# Tuning an antibody Fv against a DUF6950 domain-containing protein

Target, a DUF6950 domain-containing protein: MAGVITAAEVLDAAFDEMGGPFGWEGQSDCSATACAAWRRLTGIDLMAGLRGLYANRAEALALIRSRGGFTPMWRLQAASWGLREGREATGAIGVIHVDGERYRVLGLCMRPGLWVAKSLTGAAVCPATVEACWNA

Starting Fv: VH: EVTLKESGPALVKPTQTLTLTCTFSGFSLSHNGIGIGWIRQPPGKALEWLANIQSNDQKYYNPSLKNRLTISKDTSKNQVVLTMTNMDPVDTATYYCARLRKLSFDVWGQGTMVTVSS VL: DIQMTQSPSSLSASVGDRVTITCLASEDIIIELAWYQQKPGKAPKLLIYAADILQSGVPSRFSGSGSGTDYTLTISSLQPEDFATYYCQQSYSDLLTFGGGTKVEIK

Backbone model:
């Protein structure tokens, strides 16, 4: 379905999917919830094939290592859907560095430089630098 | 349709504890990314935030009042309760509950006027 | 505690005028700002959230802008039903604060 994704639609999807408790069972972590929100916006299910491969933090980290790291894993996953890495734009999904944090997360772009991602307490709007991102 | 309604006493004596209940419908606090906040407004004055409770049971209080405030929820009854201890005439205000979603209060109750007088 | 300084505290305007209301935060709130309209005897109504996103059902003559510490509500062509008091509110900190309000009166 083609169309321009708005910041309001991104916030609706993100807050609905990311607002619950955090867990590593495969449905409530930062990556799973970002993918669920993006599926609502685009119809693309980037978690396809990863569900059921982890049920806790240690297994999630092992999965990431087996795919060459967080960013390489998401590049491979996006490539399997025929997605080309693009520039950040409203509605993109991406691997980001949240300003002031040392780790990477998967988030959704509200506008260049400003992303929404899952924190331990729910969805958070955060300034961030994109490492890799994809548009539908 | 999303609605919220405040209930509690219209008159409270100084030093007493105020208990207000927010009853809502059209949504549930079992849903992700939703909270309930309490806001008051003294007659002719600005809005003042009191407290929030989120669906994940995170609670936040106005720091100037936090020793006097307690917020709790009963998700099965679609209710949020605010208590405020040691009431004083300066606490006379209209008290609102409102739904917190996407960083803002998107739906408000009609408000309930609470007068603190001996 | 993040202080919200709203200005002006009141203004008089005519129907059709462009009206601008300003909110200054004491620290960067990263677009986590909402605007509310309140008429006498009524509960506030959300107009704008996340600094510039119009709430559903709000007329397009309302717009928000700003970043960092400086935020603005604009009414492009004032209508009779727009005479009200307007409040900004930050949600960047978990300890929410409202501005002092701006009363918009008919000239």
């Amino acid at each position: 379905m083609a169309g321009v994704i708005t910041a309001a639609e991104v916030l609706d999807a993100a807050f609905d999917e990311m607002g619950g408790p955090f867990g590593w069972e495969g449905q409530s972590d930062c990556s799973a919830t970002a993918c669920a929100a993006w599926r609502r916006l685009t119809g693309i299910d980037l978690m396809a094939g990863l569900r059921g491969l982890y049920a806790n933090r240690a297994e999630a980290l092992a999965l990431i290592r087996s795919r060459g790291g967080f960013t390489p894993m998401w590049r491979l996953q996006a490539a399997s859907w025929g997605l080309r890495e693009g520039r950040e734009a409203t509605g993109a999904i991406g691997v980001i560095h949240v300003d002031g944090e040392r780790y990477r997360v998967l988030g959704l772009c509200m506008r260049p430089g400003l992303w929404v991602a899952k924190s331990l307490t729910g969805a958070a709007v955060c300034p961030a630098t994109v490492e890799a991102c994809w548009n539908a | 349709e999303v609605t919220l309604k405040e209930s509690g006493p219209a008159l409270v004596k100084p030093t007493q504890t105020l208990t207000l209940t927010c009853t809502f419908s059209g949504f549930s606090l079992s849903h992700n990314g939703i909270g309930i906040g309490w806001i008051r407004q003294p007659p002719g004055k600005a809005l003042e935030w009191l407290a929030n409770i989120q669906s994940n049971d995170q609670k936040y209080y106005n720091p100037s009042l936090k020793n006097r405030l307690t917020i709790s929820k009963d998700t099965s009854k679609n209710q949020v309760v605010l208590t405020m201890t040691n009431m004083d005439p300066v606490d006379t205000a209209t008290y609102y509950c409102a739904r917190l979603r996407k960083l803002s209060f998107d739906v408000w109750g009609q408000g309930t006027m609470v007068t603190v007088s001996s | 505690d993040i202080q919200m300084t709203q200005s002006p505290s009141s203004l008089s305007a005519s129907v059709g005028d462009r009206v601008t209301i300003t909110c200054l935060a004491s620290e960067d709130i990263i677009i986590e700002l909402a605007w509310y309209q309140q008429k006498p005897g009524k509960a506030p109504k959300l107009l704008i959230y996340a600094a510039d996103i119009l709430q559903s059902g709000v007329p397009s003559r309302f717009s928000g802008s700003g970043s960092g510490t400086d935020y603005t509500l604009t009414i492009s062509s004032l209508q009779p039903e727009d005479f009200a008091t307007y409040y900004c509110q930050q949600s960047y900190s978990d300890l929410l604060t409202f501005g002092g309000g701006t009363k918009v009166e008919i000239k």

HC and LC mark the antibody's heavy and light chains, and residues without a chain label belong to the target. Numbering is sequential along each chain. All structures and outcomes here were predicted by computation, and none was measured.

The site combined a helical stretch (A7 to M18), loops around G19 and T121, and strands carrying R111, L114, V125 and P127. In the starting model, CDR-H3 addressed the helix: HC R101 formed salt bridges with D12 and D16, HC K102 paired with D12 while lying against L11 and F15, and HC L103 also met F15. HC N56 hydrogen-bonded to the T121 backbone. LC I30, LC I31 and LC I53 supplied nonpolar contacts, and LC D52 paired with R111.

## 1. HC N32V/Q54L and LC I53W

This variant was predicted to bind far worse than the starting design. HC N32 had rested against G19 and G20, HC Q54 had grazed T121, and LC I53 had covered A7 and A8. The changes removed polar amides and added a bulky ring, but the complex could not be modelled reliably, leaving the cause unresolved.

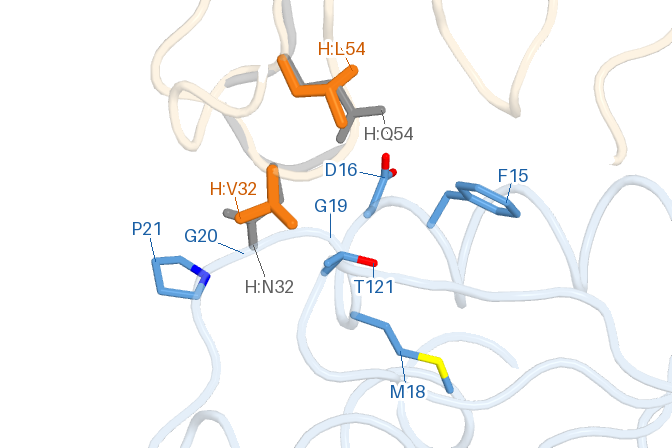
HC N32V/Q54L laid onto the earlier pose near F15, G19, G20 and T121, with old side chains gray, new ones orange and target residues blue. Only one of the repeated predictions is pictured each time, with dashes for its possible hydrogen bonds; the text goes by what most predictions agree on, which may be fewer bonds.

## 2. HC G33N/Q54K and LC I31V

The combination ranked lower than the starting design. HC G33 had lightly touched F15 and G19, HC Q54 had skirted T121, and LC I31 had leaned on L114. Asparagine adds bulk, lysine adds charge and valine shortens a nonpolar side chain. Their effects could not be separated, and the variant's placement was uncertain.

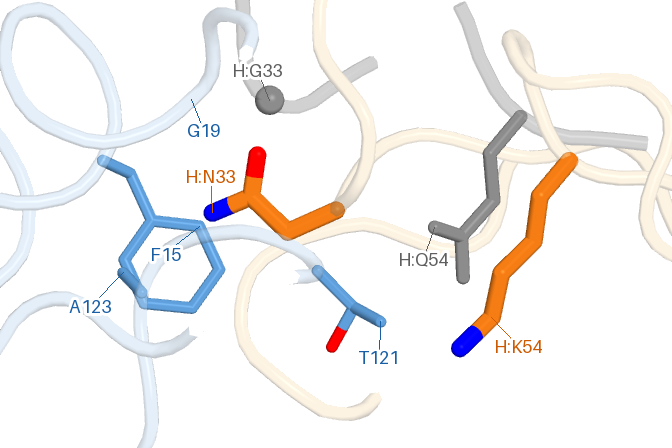
HC G33N/Q54K with target F15, G19, T121 and A123.

## 3. LC I53M

On its own, LC I53M was expected to reduce affinity sharply relative to the start. In CDR-L2, isoleucine had sat against the helical A7 and A8, whereas methionine yielded no dependable binding mode. Both are hydrophobic, so these small alanines may favor isoleucine's particular size and shape over a longer, flexible chain.

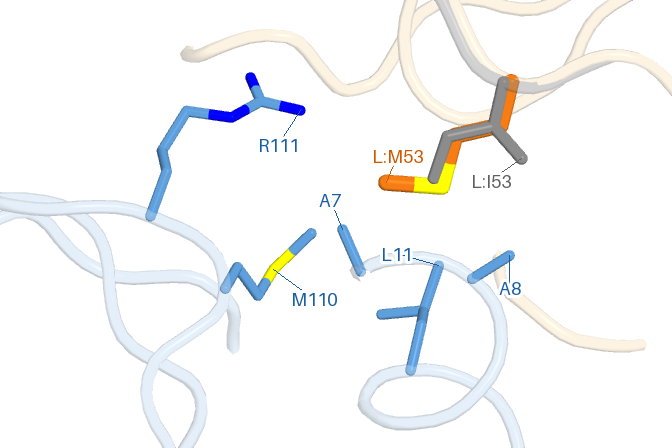
LC I53M with target A7, A8, L11, M110 and R111.

## 4. HC G33N/Q54R/R101E

These changes were predicted to weaken binding greatly compared with the start. HC R101E put a negative charge where arginine had paired with the acidic D12 and D16, making repulsion a plausible cause. However, the lightly contacting HC positions 33 and 54 changed too, and no trustworthy pose emerged to check that explanation.

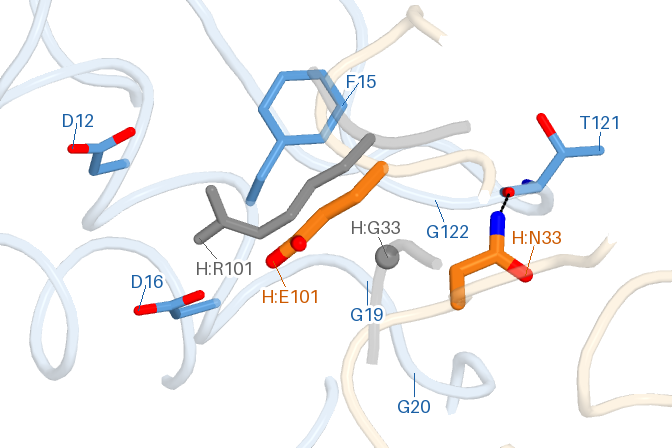
HC G33N/R101E near target D12, F15, D16 and G19.

## 5. HC N32S/L103Y and LC D52Y

The modelled interface deteriorated, and the starting design remained the best so far. The original residues had met G19 and G20 (HC N32), F15 (HC L103) and R111 (LC D52). Tyrosine cannot reproduce aspartate's salt bridge and might crowd F15 in place of leucine, though the new geometry was too uncertain to show what mattered.

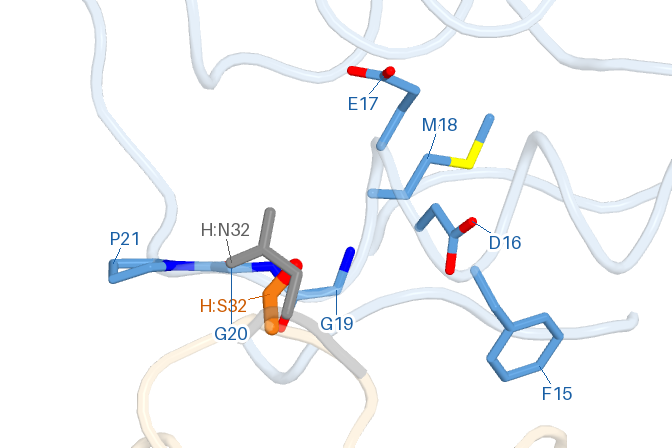
HC N32S superimposed on the earlier pose near target F15, G19 and G20.

## 6. LC E32Y

LC E32Y was predicted to bind far better than the start. Glutamate in this CDR-L1 position had only brushed V125, while tyrosine lay against it and hydrogen-bonded to its backbone. Tyrosine probably suited this strand because its ring can cover a nonpolar side chain while its hydroxyl can engage exposed backbone. The change was carried forward.

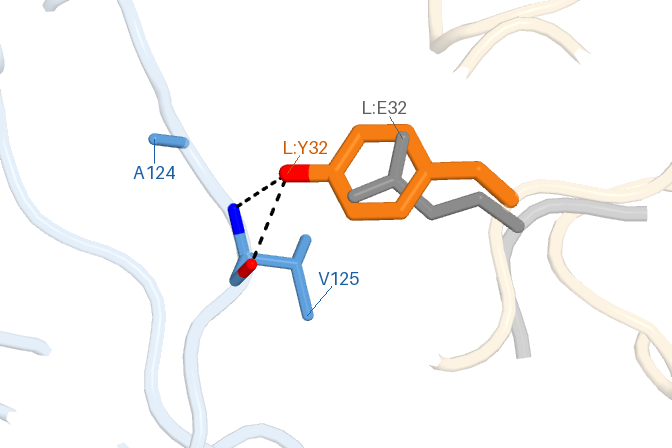
LC E32Y beside target A124 and V125.

## 7. HC N32D and LC Y32R/Y49S

This variant ranked far lower than the best design so far. It gave up the tyrosine on V125, placed a charge beside G19 and G20, and shrank the framework residue LC Y49, which had skimmed A8 and L11. Losing LC Y32 was a likely contributor, but the changes came together and produced no reliable pose.

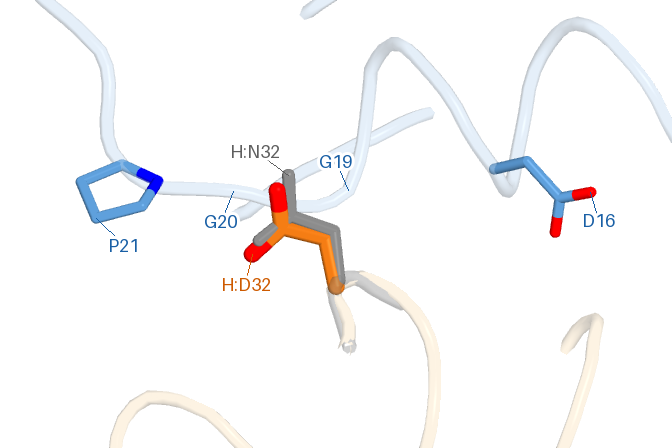
HC N32D overlaid on the earlier pose with target D16, G19, G20 and P21.

## 8. HC G33N

Added to the LC E32Y design, HC G33N was expected to reduce affinity. Asparagine turned glycine's glancing contacts with F15 and G19 into closer packing, and LC Y49 settled against L11. These added contacts did not explain the decline, a reminder that more contact need not mean a better prediction.

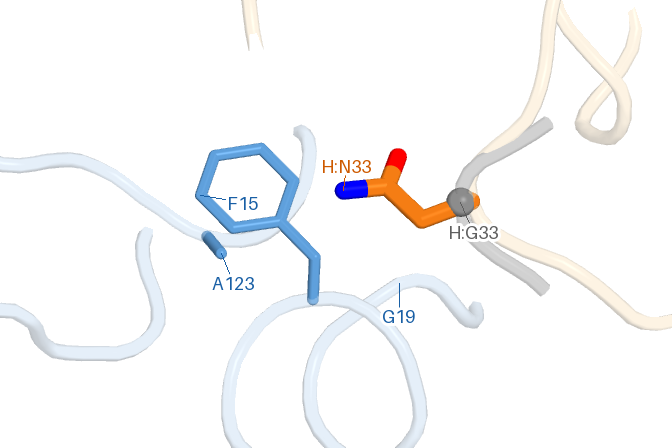
HC G33N with target F15, G19 and A123.

## 9. HC H31N/G33N/R101Y

Together, these changes were predicted to strengthen binding, and they joined LC E32Y in the best design so far. HC H31 had made no steady contact, but HC N31 hydrogen-bonded to the F15 backbone and rested on G19. HC N33, replacing the lightly touching glycine, packed against F15 and A123 and hydrogen-bonded to both backbones. HC Y101 exchanged arginine's salt bridges with D12 and D16 for packing against F15.

Nearby, HC N32 lost its G20 contact but gained a backbone-to-backbone hydrogen bond with G19, and LC Y49 closed onto L11. Short amides appeared to suit the exposed backbone, and an aromatic ring to suit F15. Since HC G33N alone had ranked lower, its value probably depended on its neighbors, and no single change could take the credit.

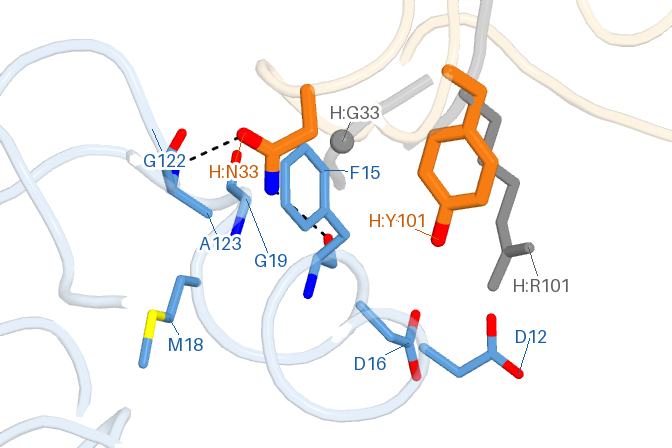
HC G33N/R101Y near target D12, F15, D16, G19 and A123.

## 10. LC Y49R/D52N/I53V

The modelled interface deteriorated severely relative to the best design so far. LC Y49 had covered L11, LC D52 had paired with R111, and LC I53 had met A7 and A8. Adding a positive charge and removing a negative one near R111, while trimming nonpolar contact, may all have hurt. The antibody could no longer be placed with confidence.

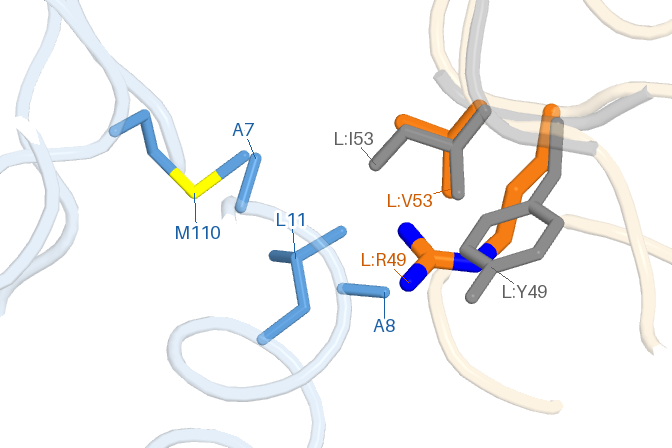
LC Y49R/I53V laid onto the earlier pose with target A7, A8, L11 and M110.

## 11. HC N32P/K102F and LC Y32F

Binding was predicted to be far worse than for the best design so far. Proline restricts the backbone and lacks an amide hydrogen, which could disturb the bond between HC N32 and G19. Phenylalanine offers neither the charge that HC K102 presented to D12 nor the hydroxyl of LC Y32 beside V125. Each loss was plausible, but none was isolated, and the pose was unreliable.

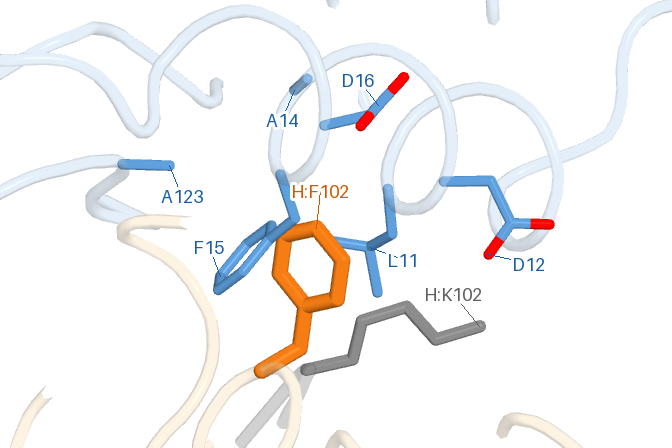
HC K102F superimposed on the earlier pose near target L11, D12 and F15.

## 12. HC Y60S

HC Y60S ranked about level with the best design so far and was not kept. Neither tyrosine nor serine at this CDR-H2 position touched the target consistently, which probably explains why losing the ring mattered little.

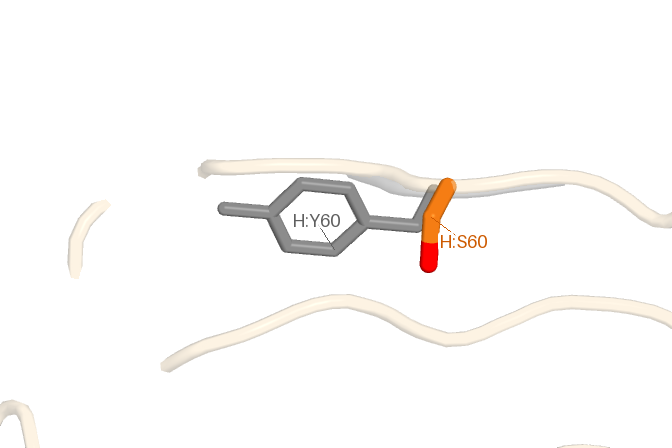
HC Y60S, with no target residue close enough to be drawn.

## 13. HC Q54R

Predicted affinity was essentially unchanged by HC Q54R, so glutamine stayed. Neither residue made lasting target contact, and the added charge apparently found no partner. This hinted that HC Q54R had not driven the decline in variant 4, although the surrounding sequence differed.

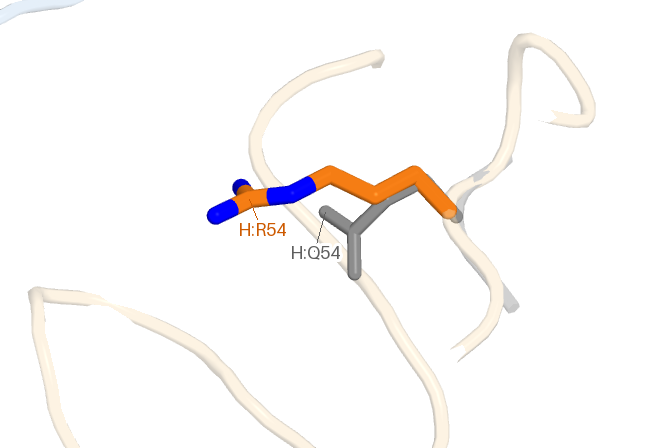
HC Q54R, with no target residue near enough to appear.

## 14. HC N32S/Q58H/Y101V

This set was expected to reduce affinity greatly against the best design so far. HC S32 kept the backbone-to-backbone bond with G19 and added hydrogen bonds to the G19 and T121 backbones, but lost asparagine's packing on G19. HC H58 lost glutamine's faint touch on T121, and HC V101 no longer reached F15. The new hydrogen bonds apparently could not offset the lost packing, though no change was tested alone.

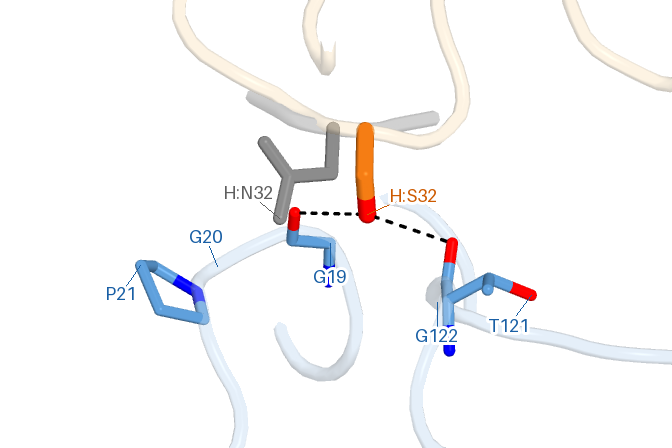
HC N32S with target G19, G20, P21, T121 and G122.

## The final design and what this target wants

The best design overall was variant 9, carrying HC H31N/G33N/R101Y and LC E32Y. It ranked far higher than the start, with a confidently modelled interface.

Final Fv: VH: EVTLKESGPALVKPTQTLTLTCTFSGFSLSNNNIGIGWIRQPPGKALEWLANIQSNDQKYYNPSLKNRLTISKDTSKNQVVLTMTNMDPVDTATYYCARLYKLSFDVWGQGTMVTVSS VL: DIQMTQSPSSLSASVGDRVTITCLASEDIIIYLAWYQQKPGKAPKLLIYAADILQSGVPSRFSGSGSGTDYTLTISSLQPEDFATYYCQQSYSDLLTFGGGTKVEIK

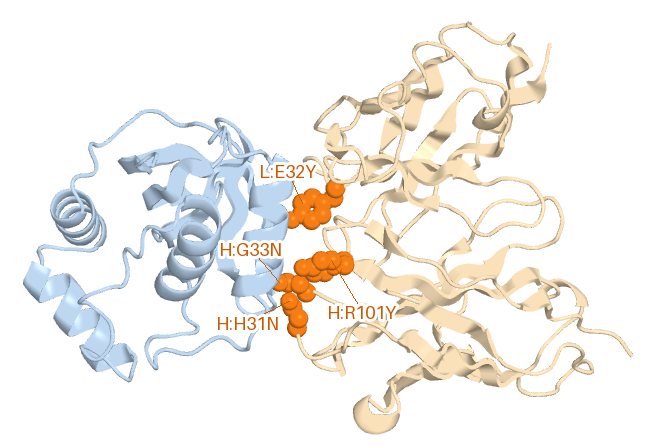
The whole final complex, with the target pale blue, the binder pale orange and side chains that differ from the start as orange spheres.

The predictions favor surrounding F15 with nonpolar surface from HC Y101, HC L103 and the stem of HC K102, whose charge pairs with D12. They favor asparagines at HC 31 to 33 for hydrogen bonding to the backbone of F15, G19 and A123, an arrangement supported only as a set with HC Y101.

On the light chain, the clearest preference is tyrosine at LC 32, both packing and hydrogen bonding at V125. Isoleucine is favored at LC 53 against A7 and A8. The best model also keeps LC I30 on P127, LC I31 on L114 and V125, LC Y49 on L11, and the acidic LC D52 opposite R111.

The predictions argue against methionine at LC 53 and against HC G33N alone. More tentatively, because the changes came in groups, they disfavor an acidic or small residue at HC 101, replacing LC Y32, and removing the charges of HC K102 or LC D52. The single changes at HC 54 and HC 60, which lacked steady target contact, offered no predicted gain.